# Designing a minibinder for a ribonuclease P protein

A phenylalanine, set among other nonpolar residues and bordered by lysines and arginines, marks this site on the ribonuclease P protein component from Nevskia. A helical, 77-residue minibinder meets it mainly with helices 1 and 3. All structures and outcomes here come from computation, with no affinity measured.

Target sequence: MHARAQLQRRVRIRQPAEFKQAFAKGFRITRTPLAAVCRPNNGTDHARLGLAIARKAAPRAVDRNRIKRQIRENFRHNQQRLPAVDLVFYGTPGLHGMNNEQLRATLAEIWLKVIDRCGGYTSYSSDSSAPTSAS

Starting binder: EENLSEAEKRERLELSVAALQDQLDDVLDELGDEEWVDRMFSKLRSIAKENADDPEKASKIVEELHKEIEAYEEAHQ

Modelled complex:
């Protein structure tokens, strides 16, 4: 039974090549011990989420699951305001020490940074003329 | 192709491993096949350990394992 698998595959990053592209073309947002890479203009009309929470960042599965759940829930609540970006969350040692209140506050900061840096990559910008690249 | 530094190659491998571990955790939660999932975790640990000196080779093997896990997941939807 898929009790909490609510995010559709369309909004998840699952292919290795897509993770590589986020890292190659994205920028890093760091709020140690939480971090994300953000790739703007992901070729879709919506934001997509990837999770790469390593054991080094959260050694216990219960902590990794808690952290991933918080990120997924917060993403779902904010995805309508996010530009068409690929976001991959990861962490450094000590991530397990962030409680849920700290995670929510940190995620709120990350969403604002994404919107500030990438707000020109919404679906409307896909057919509005860029200054020099006409189609 | 891009020329990655050794540090970048290692970081890319670490991210690939973590993404795959997330997928395995989801498969365990969704399907409950502990024996199959444990075998996949064992394969993943072996790849990281045995190929530490060649992160490009390790990355390719991790990608192949990723596809195997996706196929298992789809076969059991």
């Amino acid at each position: 039974m898929h009790a909490r698998a609510q995010l559709q595959r369309r909004v998840r990053i699952r292919q290795p090549a897509e993770f590589k592209q986020a890292f190659a073309k994205g920028f890093r947002i760091t709020r140690t011990p939480l971090a994300a890479v953000c790739r703007p203009n992901n070729g879709t009309d919506h934001a997509r989420l990837g999770l790469a929470i390593a054991r080094k960042a959260a050694p216990r599965a219960v902590d990794r699951n808690r952290i991933k759940r918080q990120i997924r829930e917060n993403f779902r609540h904010n995805q309508q305001r996010l530009p068409a970006v690929d976001l991959v969350f990861y962490g450094t040692p000590g991530l397990h020490g962030m409680n849920n209140e700290q995670l929510r506050a940190t995620l709120a900061e990350i969403w604002l940074k994404v919107i500030d840096r990438c707000g020109g990559y919404t679906s409307y910008s896909s057919d509005s003329s860029a200054p020099t690249s006409a189609s | 192709e891009e020329n990655l530094s050794e540090a970048e190659k290692r970081e890319r491998l670490e991210l690939s491993v973590a993404a795959l571990q997330d997928q395995l955790d989801d498969v365990l939660d969704e399907l409950g096949d502990e024996e199959w999932v444990d075998r996949m975790f064992s394969k993943l640990r072996s790849i990281a350990k045995e190929n530490a000196d060649d992160p490009e080779k390790a990355s390719k093997i991790v990608e192949e394992l990723h596809k195997e896990i996706e196929a298992y997941e789809e076969a059991h939807q």

Each mutant is made from, and compared with, the working design, meaning the best binder so far. Mutations always refer to the binder.

## The face of helix 1 and the rim

A19 on helix 1 rests against that phenylalanine, target F19. What does A19→G do? Predicted affinity falls, and the mutant cannot be placed reliably on the target. Glycine probably costs both a nonpolar contact and some helix stability.

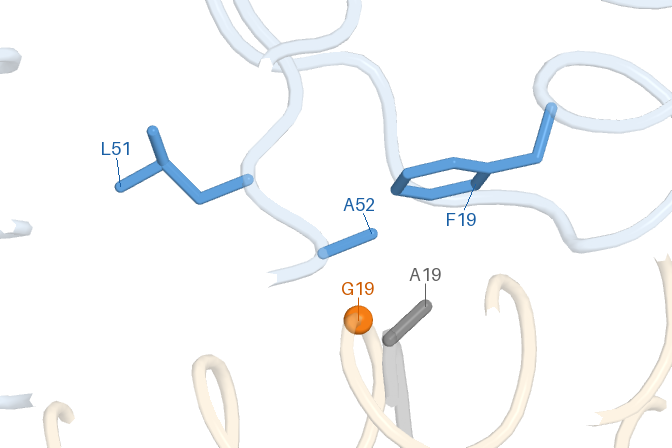
A19→G beside target F19, L51 and A52, with the old side chain gray, the new one orange and target residues blue. Throughout, dashed lines are the polar contacts of just the one model drawn; some don't hold up in repeat predictions, and the text doesn't count them.

On helix 1, binder R12 lies against target F23 and E14 grazes target K56; on helix 3, E70 hydrogen-bonds to target Q15. How do R12→K, E14→R and E70→D fare together? Predicted affinity falls, with no dependable binding arrangement. Repulsion from target K56 or a shorter reach toward Q15 could contribute, but the mutations cannot be separated.

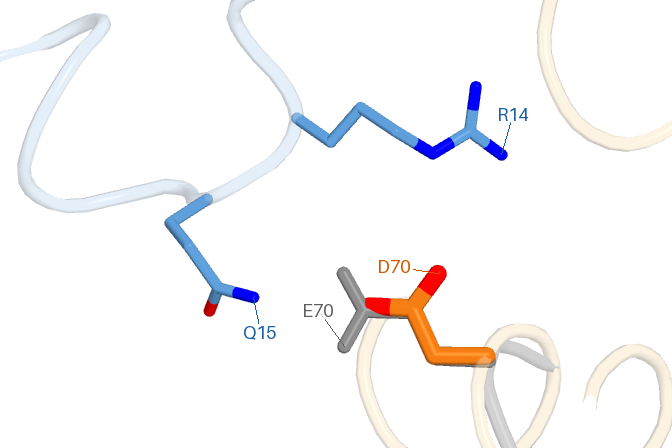
E70→D near target R14 and Q15, with the mutant overlaid on the earlier design's pose.

H66 on helix 3 touches target P16 and hydrogen-bonds to the backbone of target R14. What follows from H66→L? Predicted affinity holds about steady. Leucine keeps the proline contact without the hydrogen bond, while binder D26 gains a salt bridge to target R72, perhaps compensating.

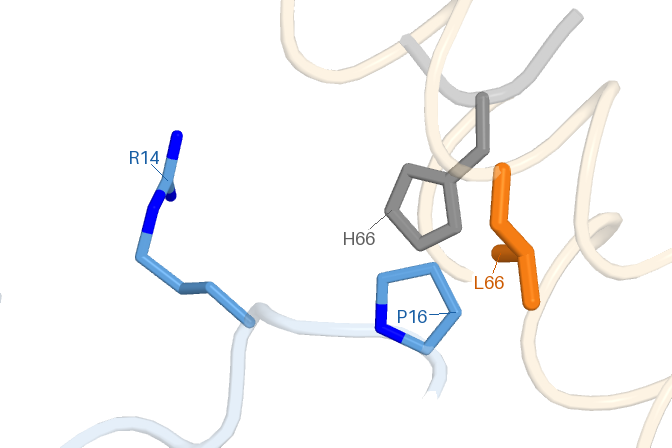
H66→L beside target R14 and P16.

What about E2→L, in a binder loop with no lasting target contact? There is little change in predicted affinity. Leucine finds no partner either, which likely explains this, although binder D26 again pairs with target R72.

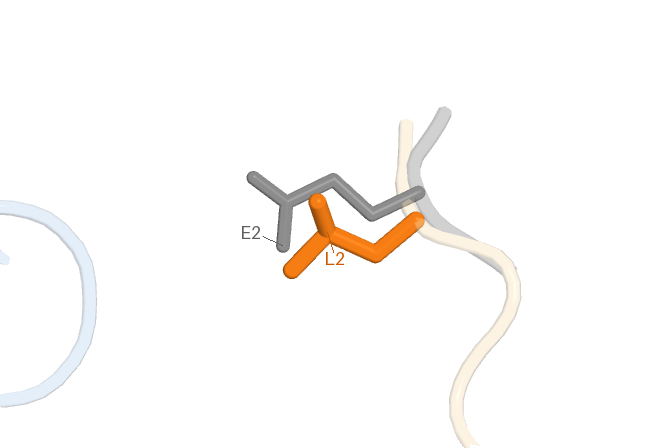
E2→L, with the old binder overlaid on the new pose and no target residue close enough to draw.

A18 on helix 1 sits against target loop residues A52 and A54. How does A18→V do? Predicted affinity falls, and the binder's placement becomes uncertain. Valine branches right beside the backbone, which may suit neither the helix nor this close approach.

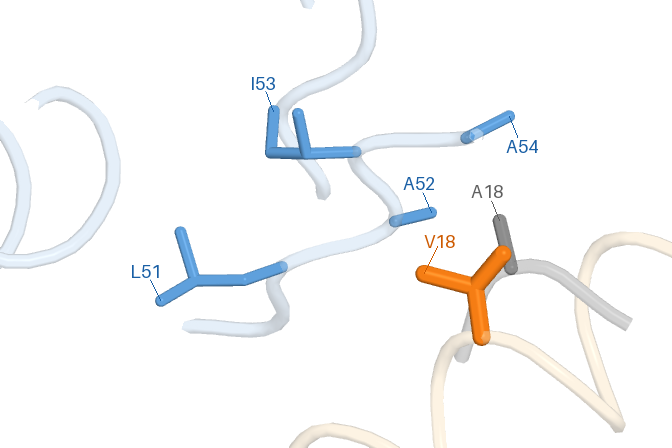
A18→V facing target L51, A52, I53 and A54.

D29 on helix 1 forms a salt bridge with target R4. What happens with D29→Y? Predicted affinity stays level. Tyrosine only brushes target H2 and N65, and the bridge from binder D26 to target R72 reappears, possibly offsetting the lost one. The starting binder remains the working design.

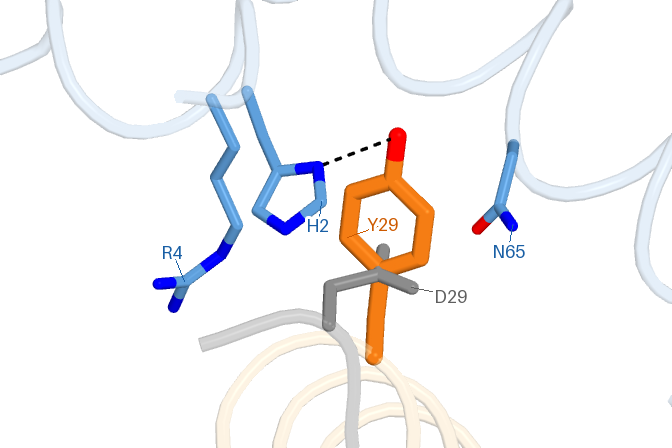
D29→Y near target H2, R4 and N65.

## The basic patch and the aromatic shelf

D25 on helix 1 pairs with target K68. What comes of lengthening it through D25→E? Predicted affinity rises, and this becomes the working design. Glutamate keeps the salt bridge, while binder H66 and E70 lose their hydrogen bonds to the target. The contacts do not explain the gain; glutamate's greater preference for helices might.

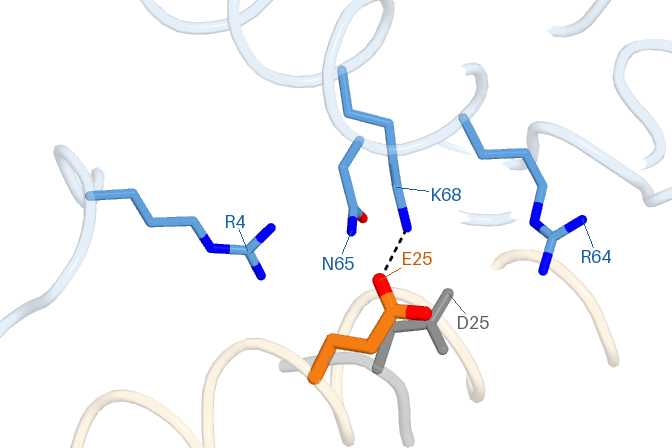
D25→E among target R4, R64, N65 and K68.

L15 on helix 1 nestles against target F23, A52 and Y90. How does the aromatic mutation L15→F fare? Predicted affinity falls. The ring touches F23 and Y90 but loses A52, and binder D29 loses its bridge to target R4. The larger side chain may fit awkwardly in this version of the interface.

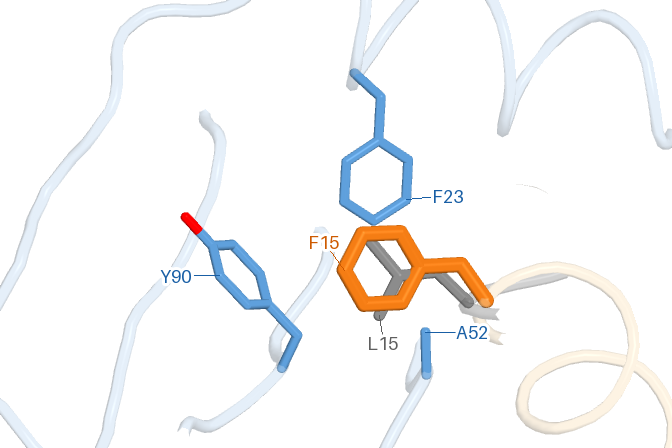
L15→F against target F23, A52 and Y90.

D22 on helix 1 touches target L51 and forms salt bridges with target K68 and R72. What does D22→N do? Predicted affinity rises, and the mutation is kept. Asparagine contacts target L51, A52, I53 and K68, hydrogen-bonding to the backbone of A52 and I53, while its own backbone bonds to K68. Its amide can donate hydrogen bonds, unlike aspartate, which probably suits this loop. Binder E11, R12 and Q21 also gain contacts with target R28, A24 and R55 respectively, though binder D26 loses its bridge to target R12.

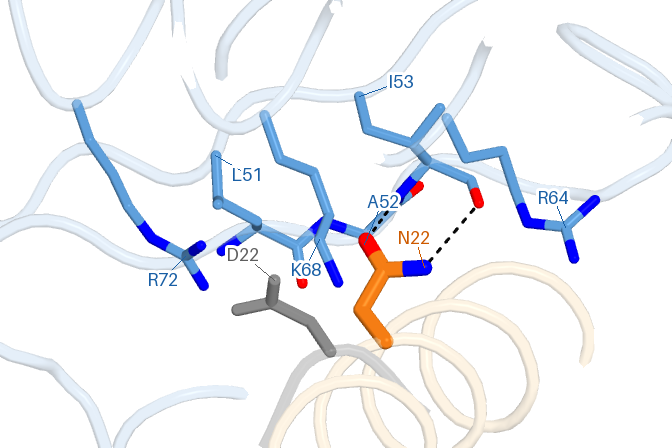
D22→N among target L51, A52, I53, R64, K68 and R72.

Binder E1, in a loop, has no steady partner, binder R12 lies against target F23 and A24, and E63 on helix 3 pairs with target K20. What results from combining E1→R, R12→M and E63→D? Predicted affinity rises, and all three carry forward. R1 stays unengaged, D63 keeps the bridge, and M12 adds contact with target K20. Binder N22 and H66 lose touch with target L51 and F19 respectively. Methionine's nonpolar chain plausibly helps, but its share is unknown.

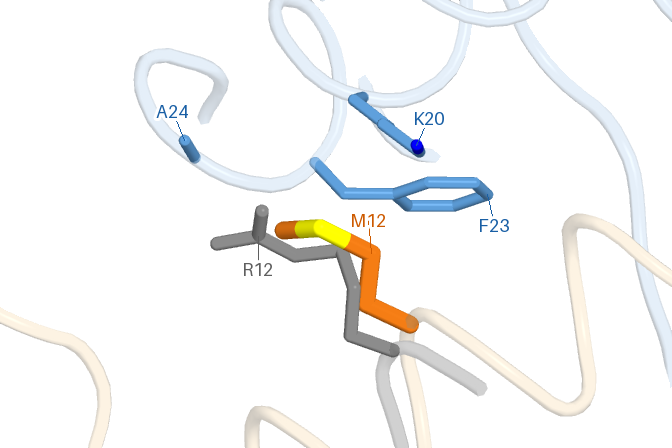
R12→M beside target K20, F23 and A24.

Binder L15 now leans on target F23 and Y90. What is the effect of L15→Q? Predicted affinity falls sharply. Glutamine retains only F23, and a new hydrogen bond from binder E30 to target Q6 does not make up the difference. A polar amide is probably costly to bury against these rings.

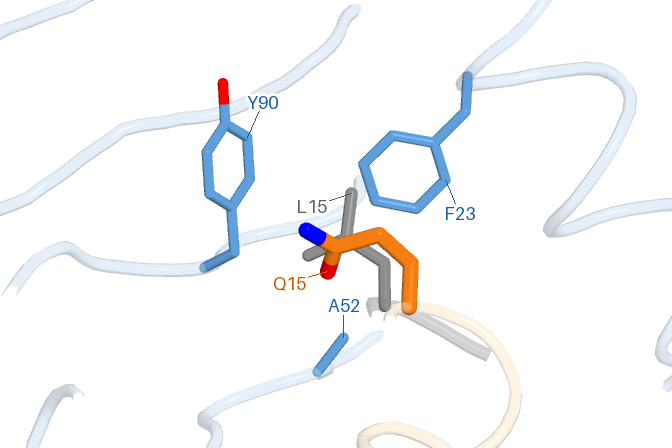
L15→Q near target F23, A52 and Y90.

## The target's proline-bearing helix and nearby strands

S16 on helix 1 just reaches target K20. What does S16→V bring? Predicted affinity rises, giving a new working design. Valine presses against target P16 and K20. Binder L15 trades target F23 for F19 and V88, binder E11 picks up F23, and binder M12 leaves target A24. Covering the proline and the lysine's hydrocarbon stem likely helps.

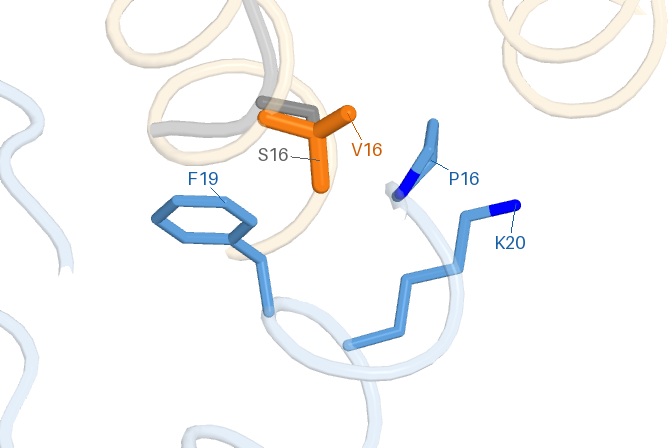
S16→V beside target P16, F19 and K20.

With binder L15 now against target F19, A52, V88 and Y90, how does L15→F fare this time? Predicted affinity is about unchanged, so leucine stays. Phenylalanine keeps those partners and adds target F23 and V37, while binder Q23 engages target R14. The altered interface seems to accommodate the ring without profiting from it.

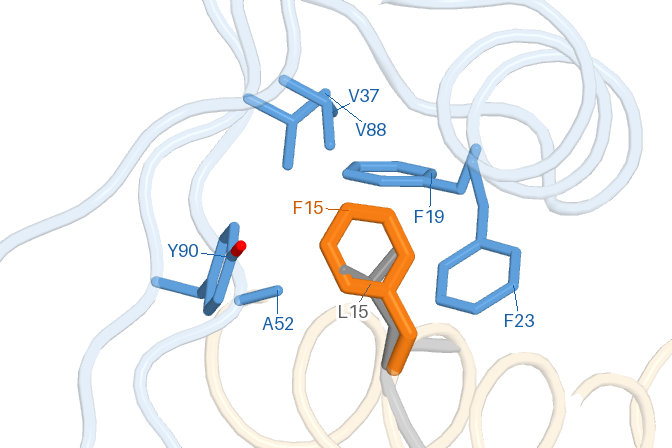
L15→F among target F19, F23, V37, A52, V88 and Y90.

## The target's loops and flanking charges

Binder N22 hydrogen-bonds to target A52, I53 and K68, F41 on helix 2 skims target R55, and S59 on helix 3 hydrogen-bonds to target K20. What do N22→D, F41→K and S59→E do together? Predicted affinity falls steeply. D22 swaps its hydrogen bonds for salt bridges to target K68 and R72, K41 has no steady partner, and E59 pairs with target K20. Binder E25 loses its bridges to target R64 and K68. The earlier result at position 22 makes that reversal a suspect, though this mutant does not isolate it.

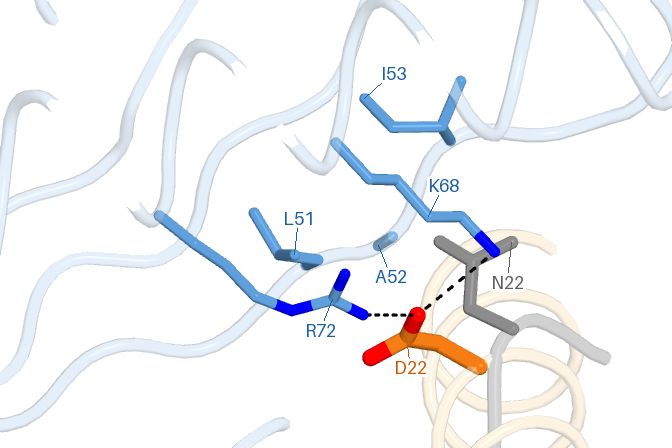
N22→D among target L51, A52, I53, K68 and R72.

In the working design, E25 bridges to target R64 and K68. What happens with E25→A? Predicted affinity hardly moves, and glutamate stays. Alanine only grazes target K68, while binder Q23 gains a hydrogen bond to the backbone of target R14. Alanine and glutamate both favor helices more than aspartate does, so that preference may matter more here than charge.

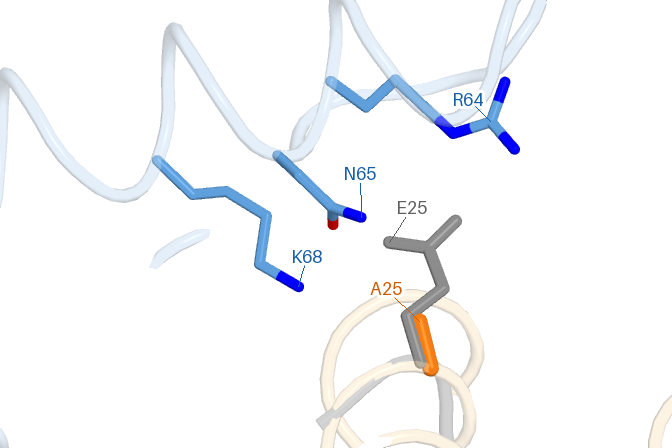
E25→A near target R64, N65 and K68.

What does S59→E do alone, replacing the serine that hydrogen-bonds to target K20? It leaves predicted affinity much the same and is not kept. E59 forms a salt bridge with that lysine as binder D63 loses its own, apparently an even trade. This points toward position 22 or 41 in the preceding triple mutant.

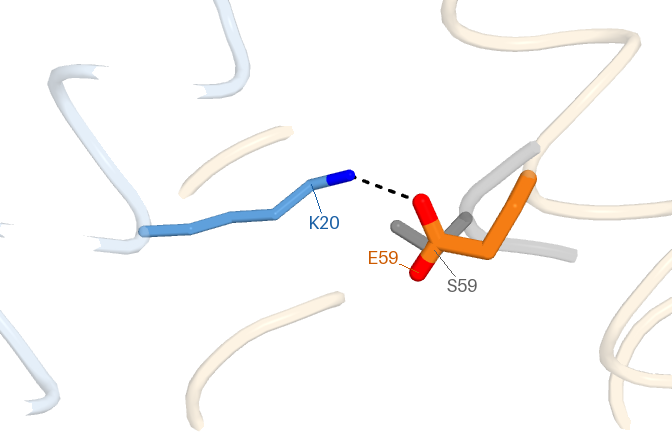
S59→E beside target K20.

L20 on helix 1 lightly touches target P16. How does its isomer fare in L20→I? Predicted affinity rises, and isoleucine joins the working design. It still only skims the proline, but binder Q23 gains the hydrogen bond to the backbone of target R14. That bond also appears in mutants with no gain, so the contacts leave the cause unclear.

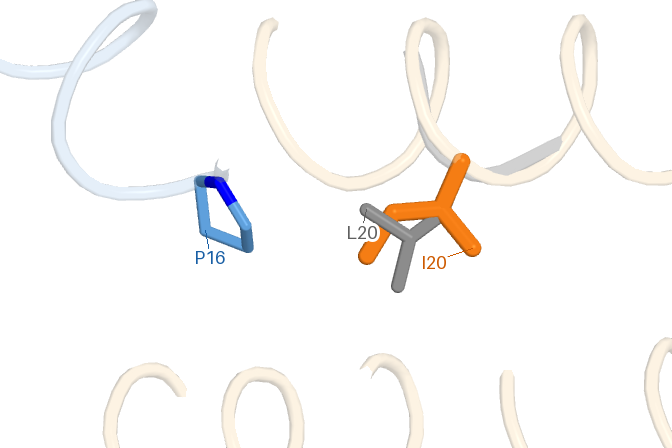
L20→I near target P16.

Binder A18 still sits against target A52 and A54. What follows from A18→L? Predicted affinity is essentially flat, and alanine stays. Leucine keeps both contacts, while binder N22 touches target L51 but loses its hydrogen bond to target A52. Valine's earlier trouble may therefore reflect branching more than size, although the surrounding design has also changed.

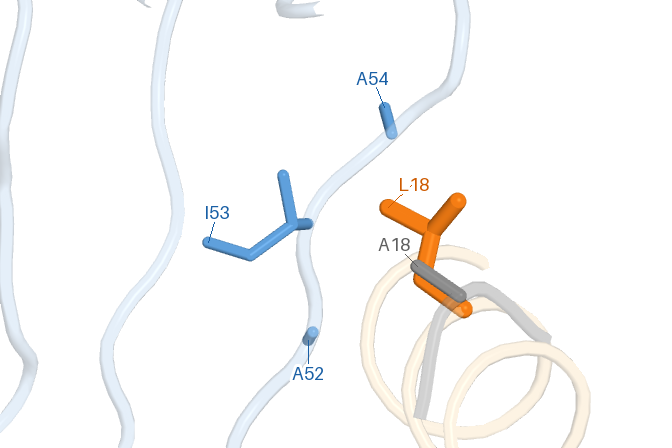
A18→L facing target A52, I53 and A54.

E70 on helix 3 hydrogen-bonds to target Q15. What comes of E70→L? Predicted affinity falls by a wide margin. Leucine cannot form that bond and makes only glancing contact with target R14 and Q15. This polar, positively charged loop probably prefers an acidic partner.

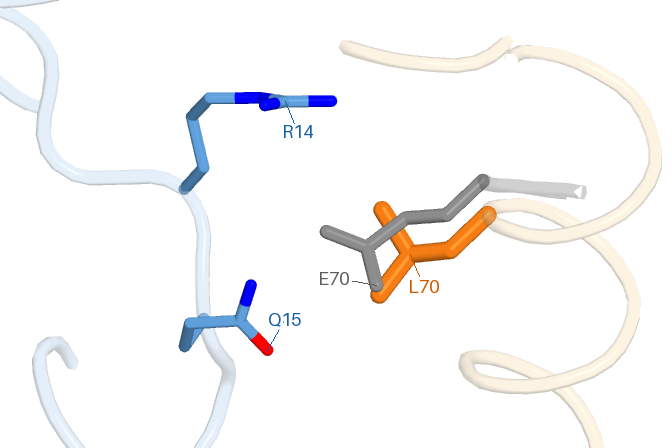
E70→L near target R14 and Q15.

## The whole interface

The best design carries E1→R, R12→M, S16→V, L20→I, D22→N, D25→E and E63→D. Its predicted affinity is far above the starting binder's, and its interface is modelled with confidence.

Final binder: RENLSEAEKREMLELVVAAIQNQLEDVLDELGDEEWVDRMFSKLRSIAKENADDPEKASKIVDELHKEIEAYEEAHQ

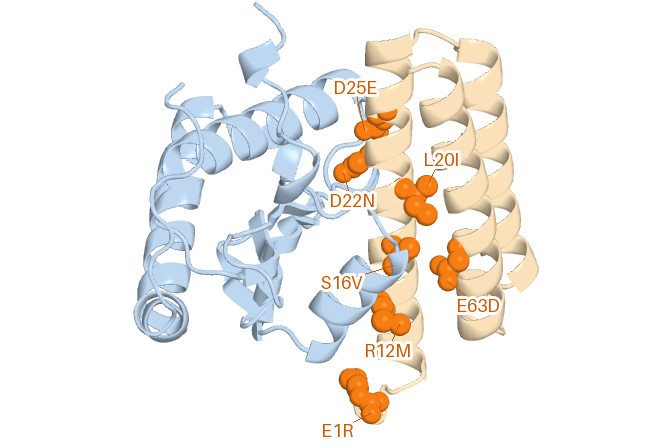
The final complex, with the target pale blue, the binder pale orange and side chains that differ from the start as orange spheres.

The predictions favor a nonpolar face on binder helix 1: leucine at 15 against target F23, A52, V88 and Y90, valine at 16 over target P16 and K20, and alanines at 18 and 19 against target A52, A54 and F19. Isoleucine is preferred at 20, while methionine at 12 is supported only as part of a group. Position 22 favors asparagine, which bonds to the target's loop backbone, over aspartate, despite the positive charges nearby.

Around this core, the predictions favor a helix-friendly residue at binder position 25 and glutamate at 70, facing target Q15. Binder positions 2, 29, 59 and 66 tolerate the single mutations tried. The binder changes to avoid are glutamine at 15, valine at 18, glycine at 19, aspartate at 22 and leucine at 70.